Mutations in a nanobody designed against a Bacillus group-specific protein

Target, group-specific protein from Bacillus: MDKIVTTHVGLVNGKVHIFQMSLEEFLDKVVAADGCFREGLIRFNDILINPEHIVSVQQVSSVRTRRPSRMIE

Starting nanobody (VHH), numbered sequentially rather than by an antibody scheme: QVQLVESGGGLVQAGGSLRLSCAASGFTYGIPLEAWYRQAPGKEREWVAAIIVRSGNTKYADSVKGRFTISRDNAKNTVYLQMNSLKPEDTAVYYCYVISRRHYWGQGTQVTVSA

Predicted starting complex, target first:
């Protein structure tokens, strides 16, 4: 039974990014050693995130279920 | 244990003011972000204001800019929402929101603005 964990990041402009990582993994990338957001842009693949624009961060967990393949007759 | 204690809600006439408080305790990890959200009956919860702890920078939803002010007292670990020029459409349950190693929500405090 596989557990799928995503982190939903809400920005001030209403945009929501969904990352395939835990909340802890996301915060490790955007929070500095002093416990505050890092300055500047943080790269996630082809997306740049300005931590100053974050207004929410929520972890969402779901259980992946295997679906039967459907064969075309 | 982590606690968020909200206060300051109530009934107020349009044009009036209220100040909401959210006292945070029990946090052992840093707090990079604190915010206020609100939810009116039958509507989705919406973001209202946020403050970034390091910079002190504040952000506001367009619907409240110029009327609401978020601030933080670092010594008391308390965030405030000063709400001025209140309108009936500001009627909602207001929630304190904190990010640390995970997200935390307060229980909510009712704000009712009568015409």
């Amino acid at each position: 039974m596989d557990k799928i964990v995503t982190t939903h990041v809400g920005l001030v402009n209403g945009k929501v990014h969904i990352f395939q990582m835990s909340l802890e993994e996301f915060l490790d990338k955007v929070v500095a050693a002093d416990g505050c957001f890092r300055e500047g842009l943080i790269r996630f693949n082809d997306i740049l995130i300005n931590p100053e624009h974050i207004v929410s961060v929520q972890q969402v967990s779901s259980v992946r279920t295997r679906r039967p393949s459907r064969m075309i007759e | 244990q982590v606690q968020l204690v909200e206060s300051g809600g109530g009934l107020v006439q349009a044009g009036g003011s209220l100040r909401l408080s959210c006292a945070a305790s029990g946090f052992t990890y840093g707090i990079p972000l604190e915010a206020w959200y609100r939810q009116a009956p039958g509507k989705e919860r919406e973001w209202v204001a946020a403050i970034i702890v390091r910079s002190g920078n504040t952000k506001y939803a367009d619907s409240v800019k110029g009327r609401f002010t978020i601030s933080r007292d670092n010594a008391k670990n308390t965030v405030y929402l000063q709400m001025n020029s209140l309108k009936p459409e500001d009627t909602a349950v207001y929630y304190c929101y904190v990010i640390s190693r995970r997200h935390y929500w307060g229980q909510g405090t009712q704000v009712t603005v009568s015409a």

All structures and effects on binding described here came from computation, not from experiment.

The first mutant, P32R+S55D+I99W+R101S, was expected to be a weaker binder than the starting nanobody, which served as the initial working design. The mutations spanned all three binder CDR loops, adding bulk at 32 and 99 and rearranging charges. Neither protein could be placed reliably on the target, so no contact explained the difference.

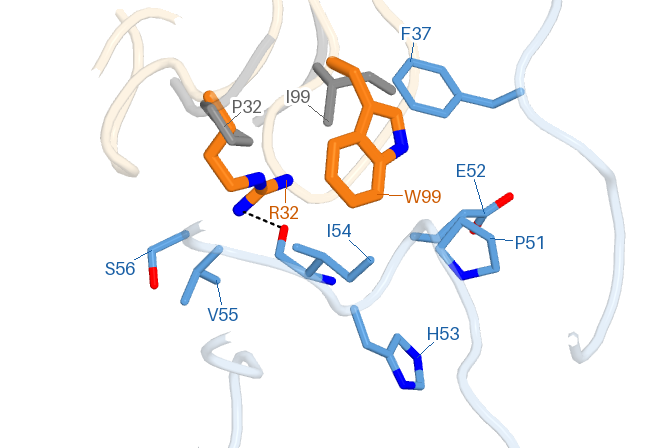
I99W and P32R near target F37 and P51 to S56, with the old binder laid onto the new pose; old side chains are gray, new ones orange and target residues blue. Each close-up shows one of several predicted models, with close polar atoms joined by dashes; the discussion ignores those that don't recur across predictions.

P32H alone weakened the modelled interaction. It replaced a rigid proline in CDR1 with a larger, polar ring, but the binding mode remained uncertain and offered no structural explanation.

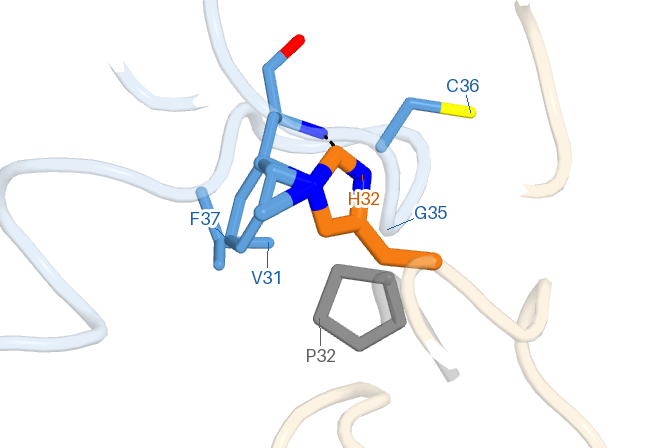
P32H with target V31, G35, C36 and F37.

With G30Y+P32V+N57D+Y97D, the modelled interaction was weaker than that of the working design. This mutant placed an aromatic and a branched side chain in CDR1 and added acidic groups to CDR2 and CDR3. It also lacked a dependable pose, and the effects of its mutations could not be separated.

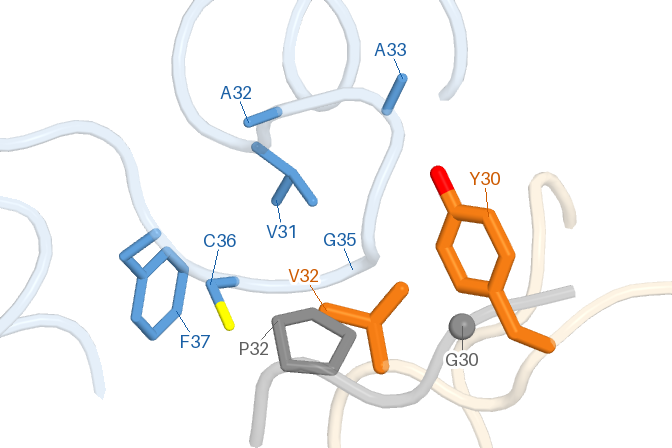
P32V and G30Y with target V31 to A33 and G35 to F37.

P32I was expected to give a weaker binder. Like the polar histidine, a hydrophobic isoleucine at this CDR1 position left the placement on the target unresolved. The starting nanobody remained the working design.

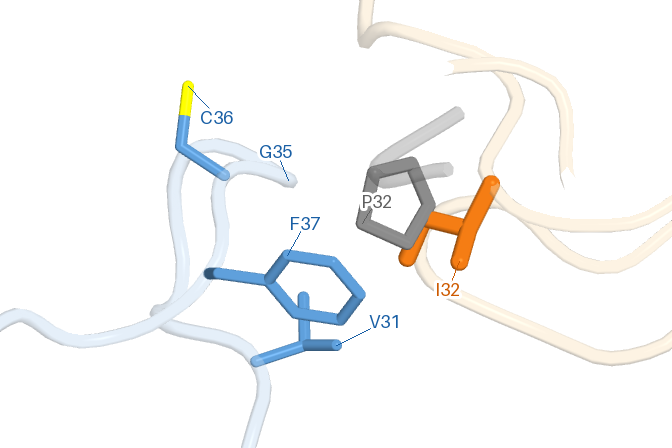
P32I beside target V31, G35, C36 and F37.

I52H strengthened the modelled interaction and produced a well-defined complex. The new CDR2 histidine lay against target F37, E52 and I54 and hydrogen-bonded to the backbone of the latter two. Its ring can both cover nonpolar surface and form hydrogen bonds, which isoleucine's side chain cannot, and this probably helped fix the orientation. The mutant became the working design.

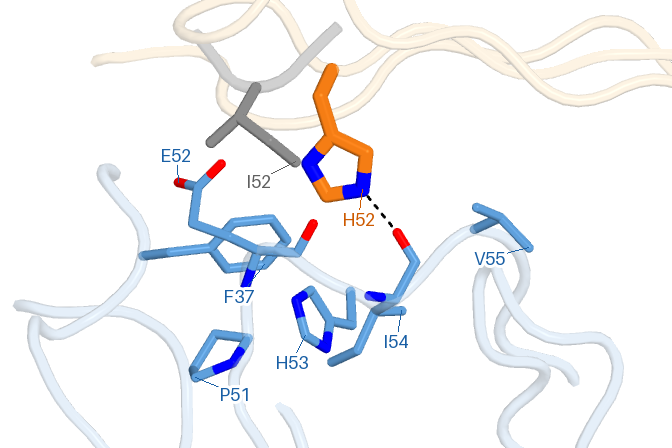
I52H with target F37 and P51 to V55.

G30H was expected to make a stronger binder and was carried forward. In CDR1, G30 had offered only a backbone-to-backbone hydrogen bond with target D34. Histidine kept that bond and added side-chain contact with target D34, G35 and C36, plausibly giving the loop a broader footing. Binder P32 also reached target G35 and C36, and binder K59 met target V12, while binder Y29 and L33 lost contact with target D34 and V55, respectively.

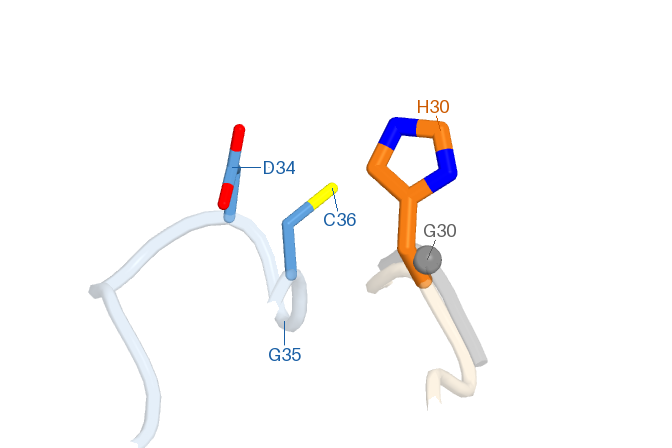
G30H beside target D34, G35 and C36.

After L33V, the modelled interaction was much weaker. The CDR1 leucine had rested on the hydrophobic target residues F37 and I54, whereas the mutant had no reliable binding mode. Valine is shorter and branches nearer the backbone, so it may have been unable to reach this patch. Leucine was retained.

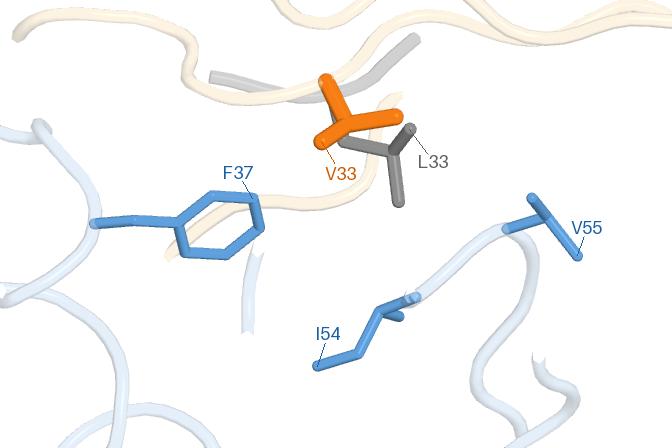
L33V with target F37, I54 and V55.

R54K+Y97L gave a stronger modelled interaction and became the working design. In CDR2, the salt bridge from R54 to target E39 dwindled to a marginal contact with lysine. At the base of CDR3, Y97 had hydrogen-bonded to the backbone of target V57, which leucine only grazed. Binder Y29 regained its contact with target D34, but these changes did not readily explain the gain, and neither mutation was tested alone.

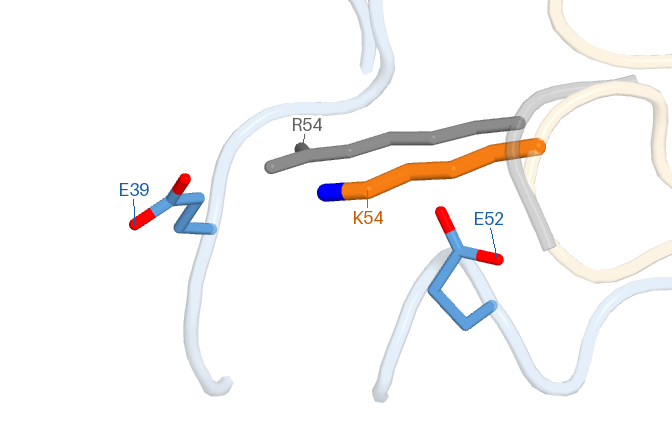
R54K with target E39 and E52.

S100F was expected to be a far weaker binder and was not kept. The CDR3 serine had hydrogen-bonded to the backbone of target G35. Phenylalanine removed the hydroxyl and probably crowded this close approach to the target loop, and the mutant could no longer be positioned with confidence.

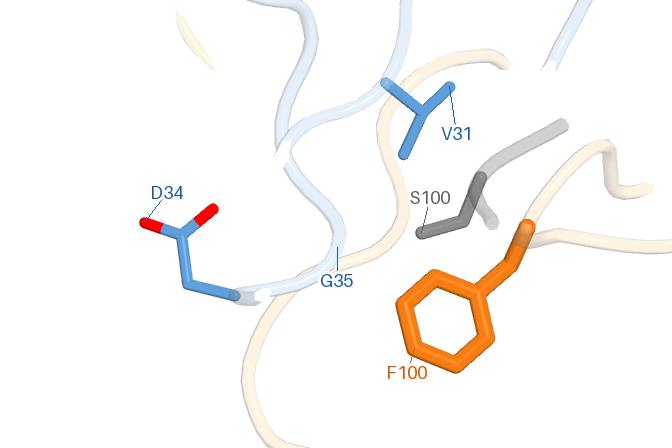
S100F near target V31, D34 and G35.

The modelled interaction became stronger with P32S, which was adopted. Proline had sat against target G35 and F37; serine hydrogen-bonded to the G35 backbone while contacting C36 and F37. A small residue able to donate a hydrogen bond appeared to suit this spot, although the earlier, larger substitutions had been tried before the complex was well defined. Binder K54 also formed a salt bridge with target E39. Contacts were lost from binder Y29, L33 and I99 to target G35, I54 and V57, respectively.

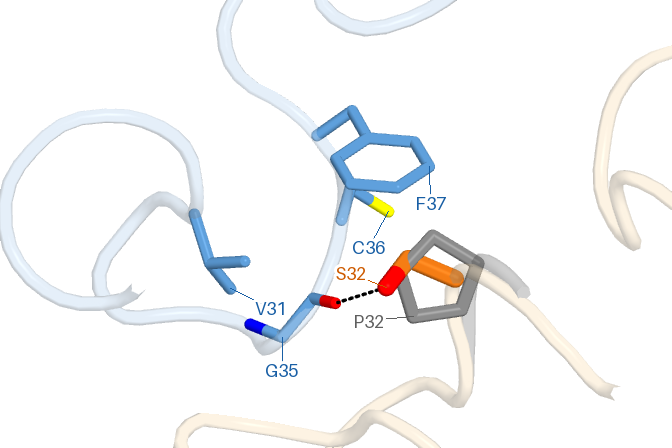
P32S with target V31, G35, C36 and F37.

For S55R+I99V, the modelled interaction was markedly weaker, and the mutant was set aside. S55 in CDR2 had only brushed target E52, while I99 in CDR3 had leaned on the helical target residue L27. The mutant had no dependable pose. Either the bulk of arginine or the shorter reach of valine could have been responsible.

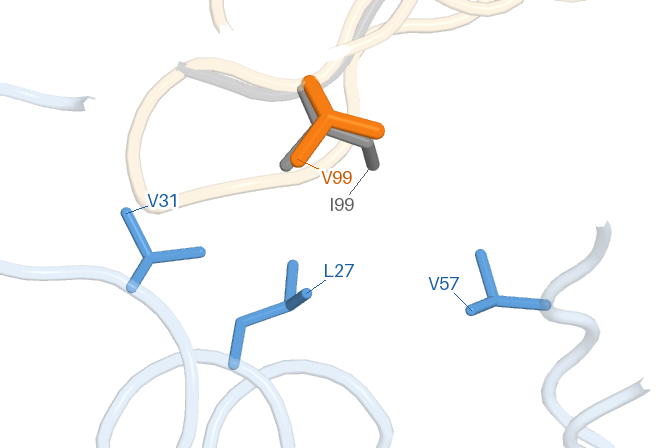
I99V with target L27, V31 and V57, the mutant laid onto the earlier design's pose.

H30R+S32A+H52F+H103D was expected to be a much weaker binder than the working design, although its complex stayed well defined. Binder R30 kept the backbone bond to target D34, but of the histidine's other contacts only that with C36 survived. Binder A32 still bonded to target G35 through its backbone. Binder F52 covered target F37, E52, I54 and V55 but lost the hydrogen bonds to E52 and I54. In CDR3, D103 touched target L27 as well as L23, putting a charge against nonpolar side chains. Any of these changes could have contributed, and none was kept.

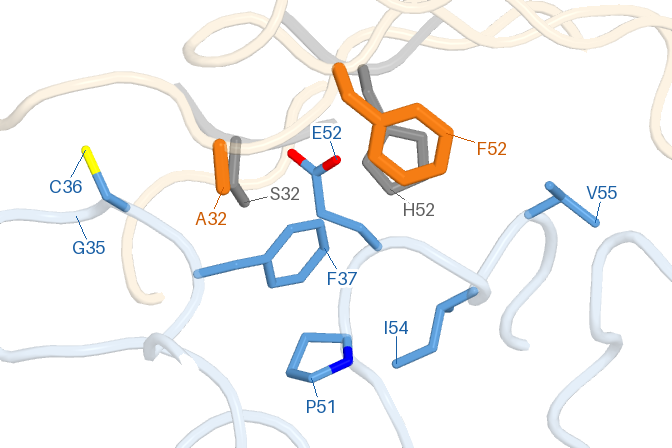
H52F and S32A with target G35 to F37, P51, E52, I54 and V55.

Y29W+S32D+S55T+H103Y greatly weakened the modelled interaction and was discarded. Binder Y29 had lain against target D34 and H103 against target L23, and both were enlarged; the lightly engaged S55 gained a methyl group. S32D brought a negative charge to the site beside target G35 and F37, where it was probably ill suited. With the mutant's placement uncertain, no single cause could be identified.

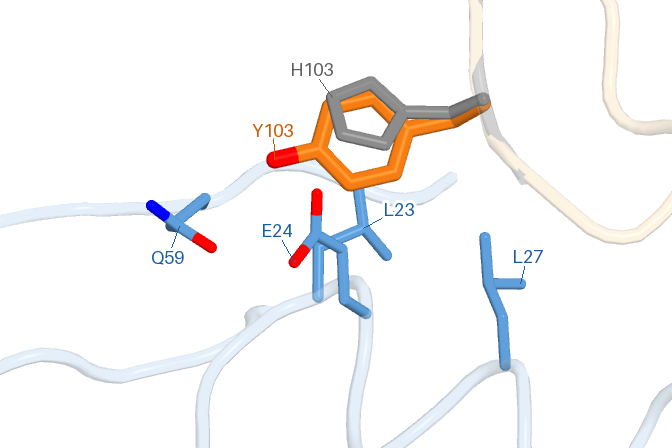
H103Y with target L23, E24, L27 and Q59, the mutant laid onto the earlier design's pose.

With H30G+H52F, the nanobody was expected to be a far weaker binder, so both histidines stayed. The mutations removed the ring that covered target D34 to C36 and the ring nitrogens available for hydrogen bonding near target E52. No reliable pose remained. G30 and F52 had each appeared in a well-defined complex before, which suggested that giving up both histidines together was especially disruptive.

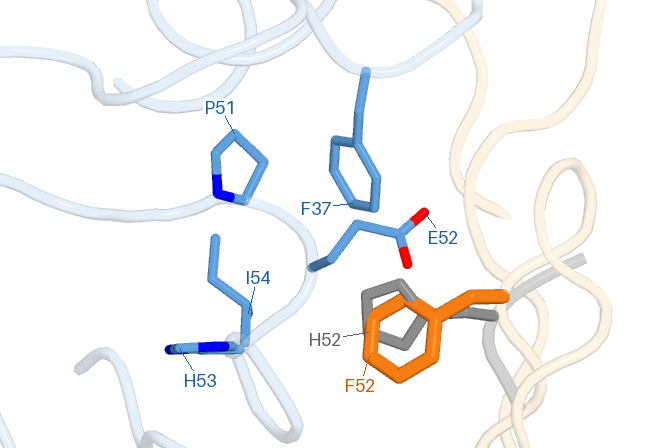
H52F with target F37 and P51 to I54.

H103S left the modelled interaction essentially unchanged. The CDR3 histidine had rested against target L23, whereas serine hydrogen-bonded to target E24, with the binder backbone also taking part. The polar gain apparently balanced the lost nonpolar contact, and the working design kept H103.

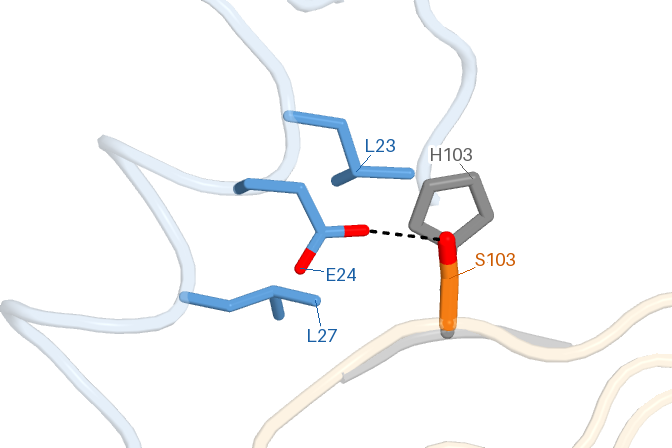
H103S beside target L23, E24 and L27.

The modelled interaction weakened sharply with S32Y+H52R, which was not carried forward. Binder S32 and H52 had both contacted target F37 while hydrogen-bonding to nearby target backbone. Tyrosine and arginine are considerably longer and may not have fitted around that ring, but the mutant's pose was too uncertain to show this.

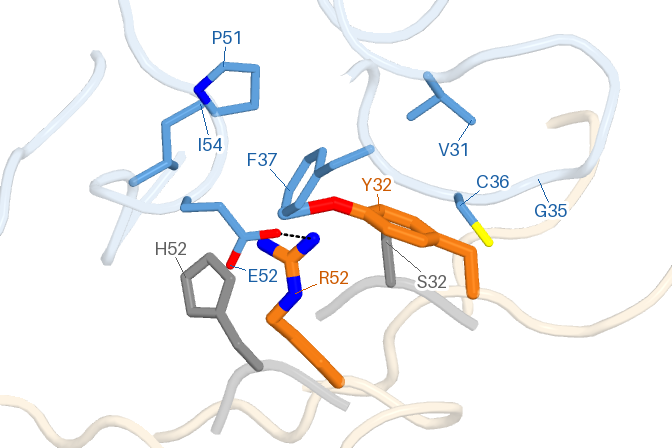
H52R and S32Y with target V31, G35 to F37, P51, E52 and I54.

S32P+L33R+K54G+R101L was expected to yield a much weaker binder and was dropped. Proline removed the hydrogen-bond donors at binder position 32, and arginine put a charge where L33 had met target F37. Glycine could not preserve the salt bridge to target E39. In CDR3, R101 had contacted target A33 and G35 and hydrogen-bonded to the A33 backbone, which a leucine side chain cannot do. The complex became ill defined, and the individual costs were unknown.

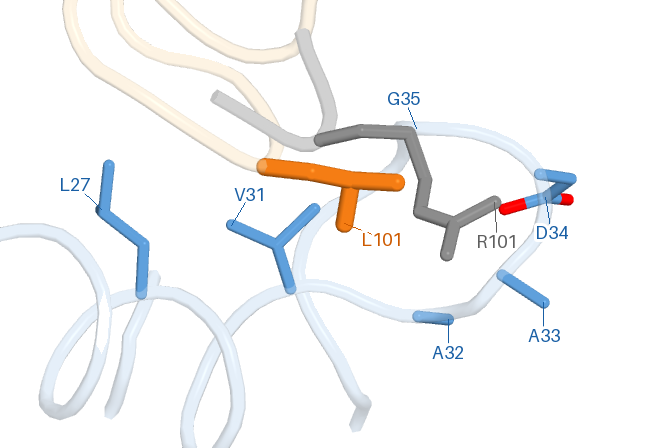
R101L with target L27 and V31 to G35, the mutant laid onto the earlier design's pose.

T28K+H52I+N57V+H103S made the modelled interaction stronger, and this mutant became the working design. Binder position 28 made no lasting target contact before or after, and V57 in CDR2 only skimmed target V12. Binder S103 again exchanged contact with target L23 for hydrogen bonds to E24, a change that had been neutral alone. The restored I52 gave up the histidine's hydrogen bonds and nestled against target F37, H53 and V55. Meanwhile, binder L33 regained target I54 and V55, and binder K54 added a salt bridge to target E52. Fuller hydrophobic contact and the extra charge pair may have outweighed the lost bonds, but no single mutation could be credited. The result showed that histidine at 52 was dispensable in this remodelled background.

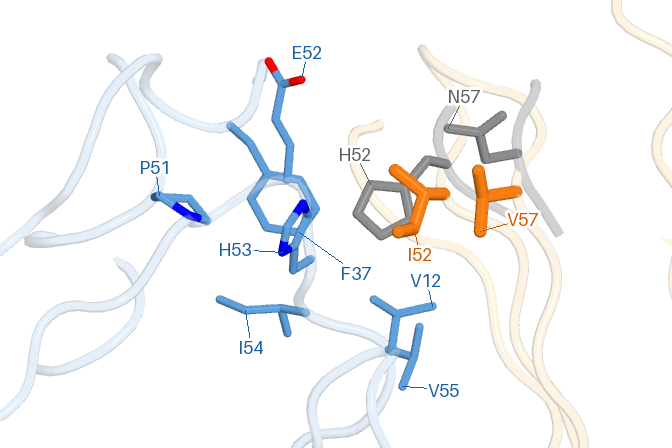
H52I and N57V with target V12, F37 and P51 to V55.

A50W was expected to be a far weaker binder and was not retained. The CDR2 alanine had sat directly against V55 on a target strand. Tryptophan probably found no room there, and the mutant could not be placed reliably.

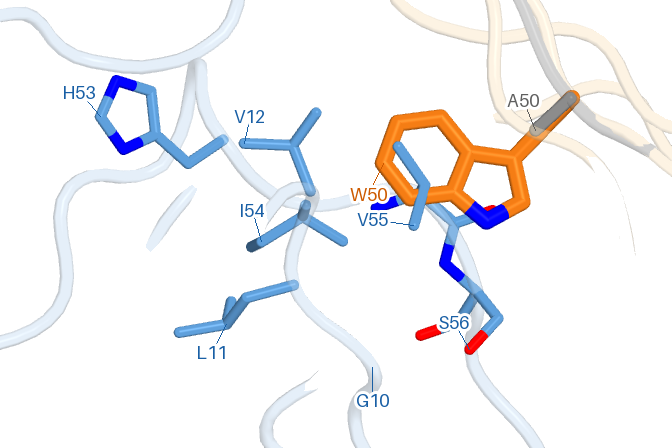
A50W with target G10 to V12 and H53 to S56, the mutant laid onto the earlier design's pose.

The best design overall was T28K+G30H+P32S+R54K+N57V+Y97L+H103S relative to the start. It had a confidently modelled interface and was expected to be a far stronger binder than the starting nanobody.

Final sequence: QVQLVESGGGLVQAGGSLRLSCAASGFKYHISLEAWYRQAPGKEREWVAAIIVKSGVTKYADSVKGRFTISRDNAKNTVYLQMNSLKPEDTAVYYCLVISRRSYWGQGTQVTVSA

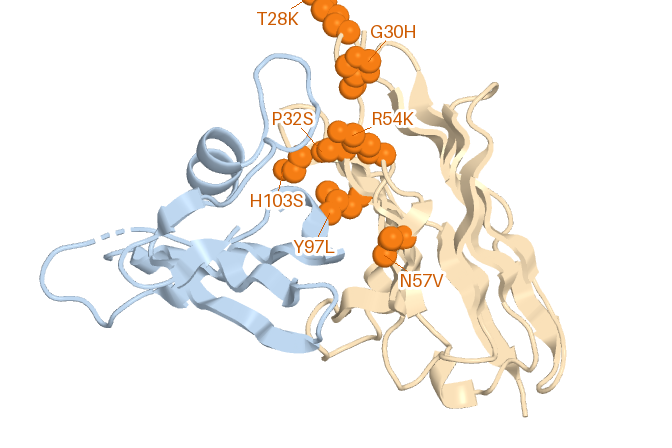
The whole final complex, with the target pale blue, the binder pale orange and side chains that differ from the start shown as orange spheres.

Taken together, the predictions favored a binder that followed the target's A33 to F37 loop closely and covered the hydrophobic patch formed by target F37, I54 and V55. Along the loop, they favored histidine at binder position 30 and a small hydrogen-bond donor, serine, at 32, supported by Y29 and R101. On the patch, they favored the reach of leucine at 33 and a small residue, alanine, at 50. Position 52 accommodated histidine or isoleucine, depending on the surrounding sequence.

Around this core, the modelled interface paired binder K54 with the acidic target residues E39 and E52. Binder I99 met target L27, and R102 and S103 met target E24, although histidine served about equally well at 103. Framework residues Y37, R45 and W47 hydrogen-bonded along the target's V55 to Q58 strand, and binder K59 engaged target V12; these positions were not varied.

The clearest changes to avoid, according to the predictions, were shortening L33 and placing large aromatic rings at 50 or 100. Large or charged residues at 32, and phenylalanine or arginine at 52, were also disfavored, though that evidence came from combined mutations or uncertain poses.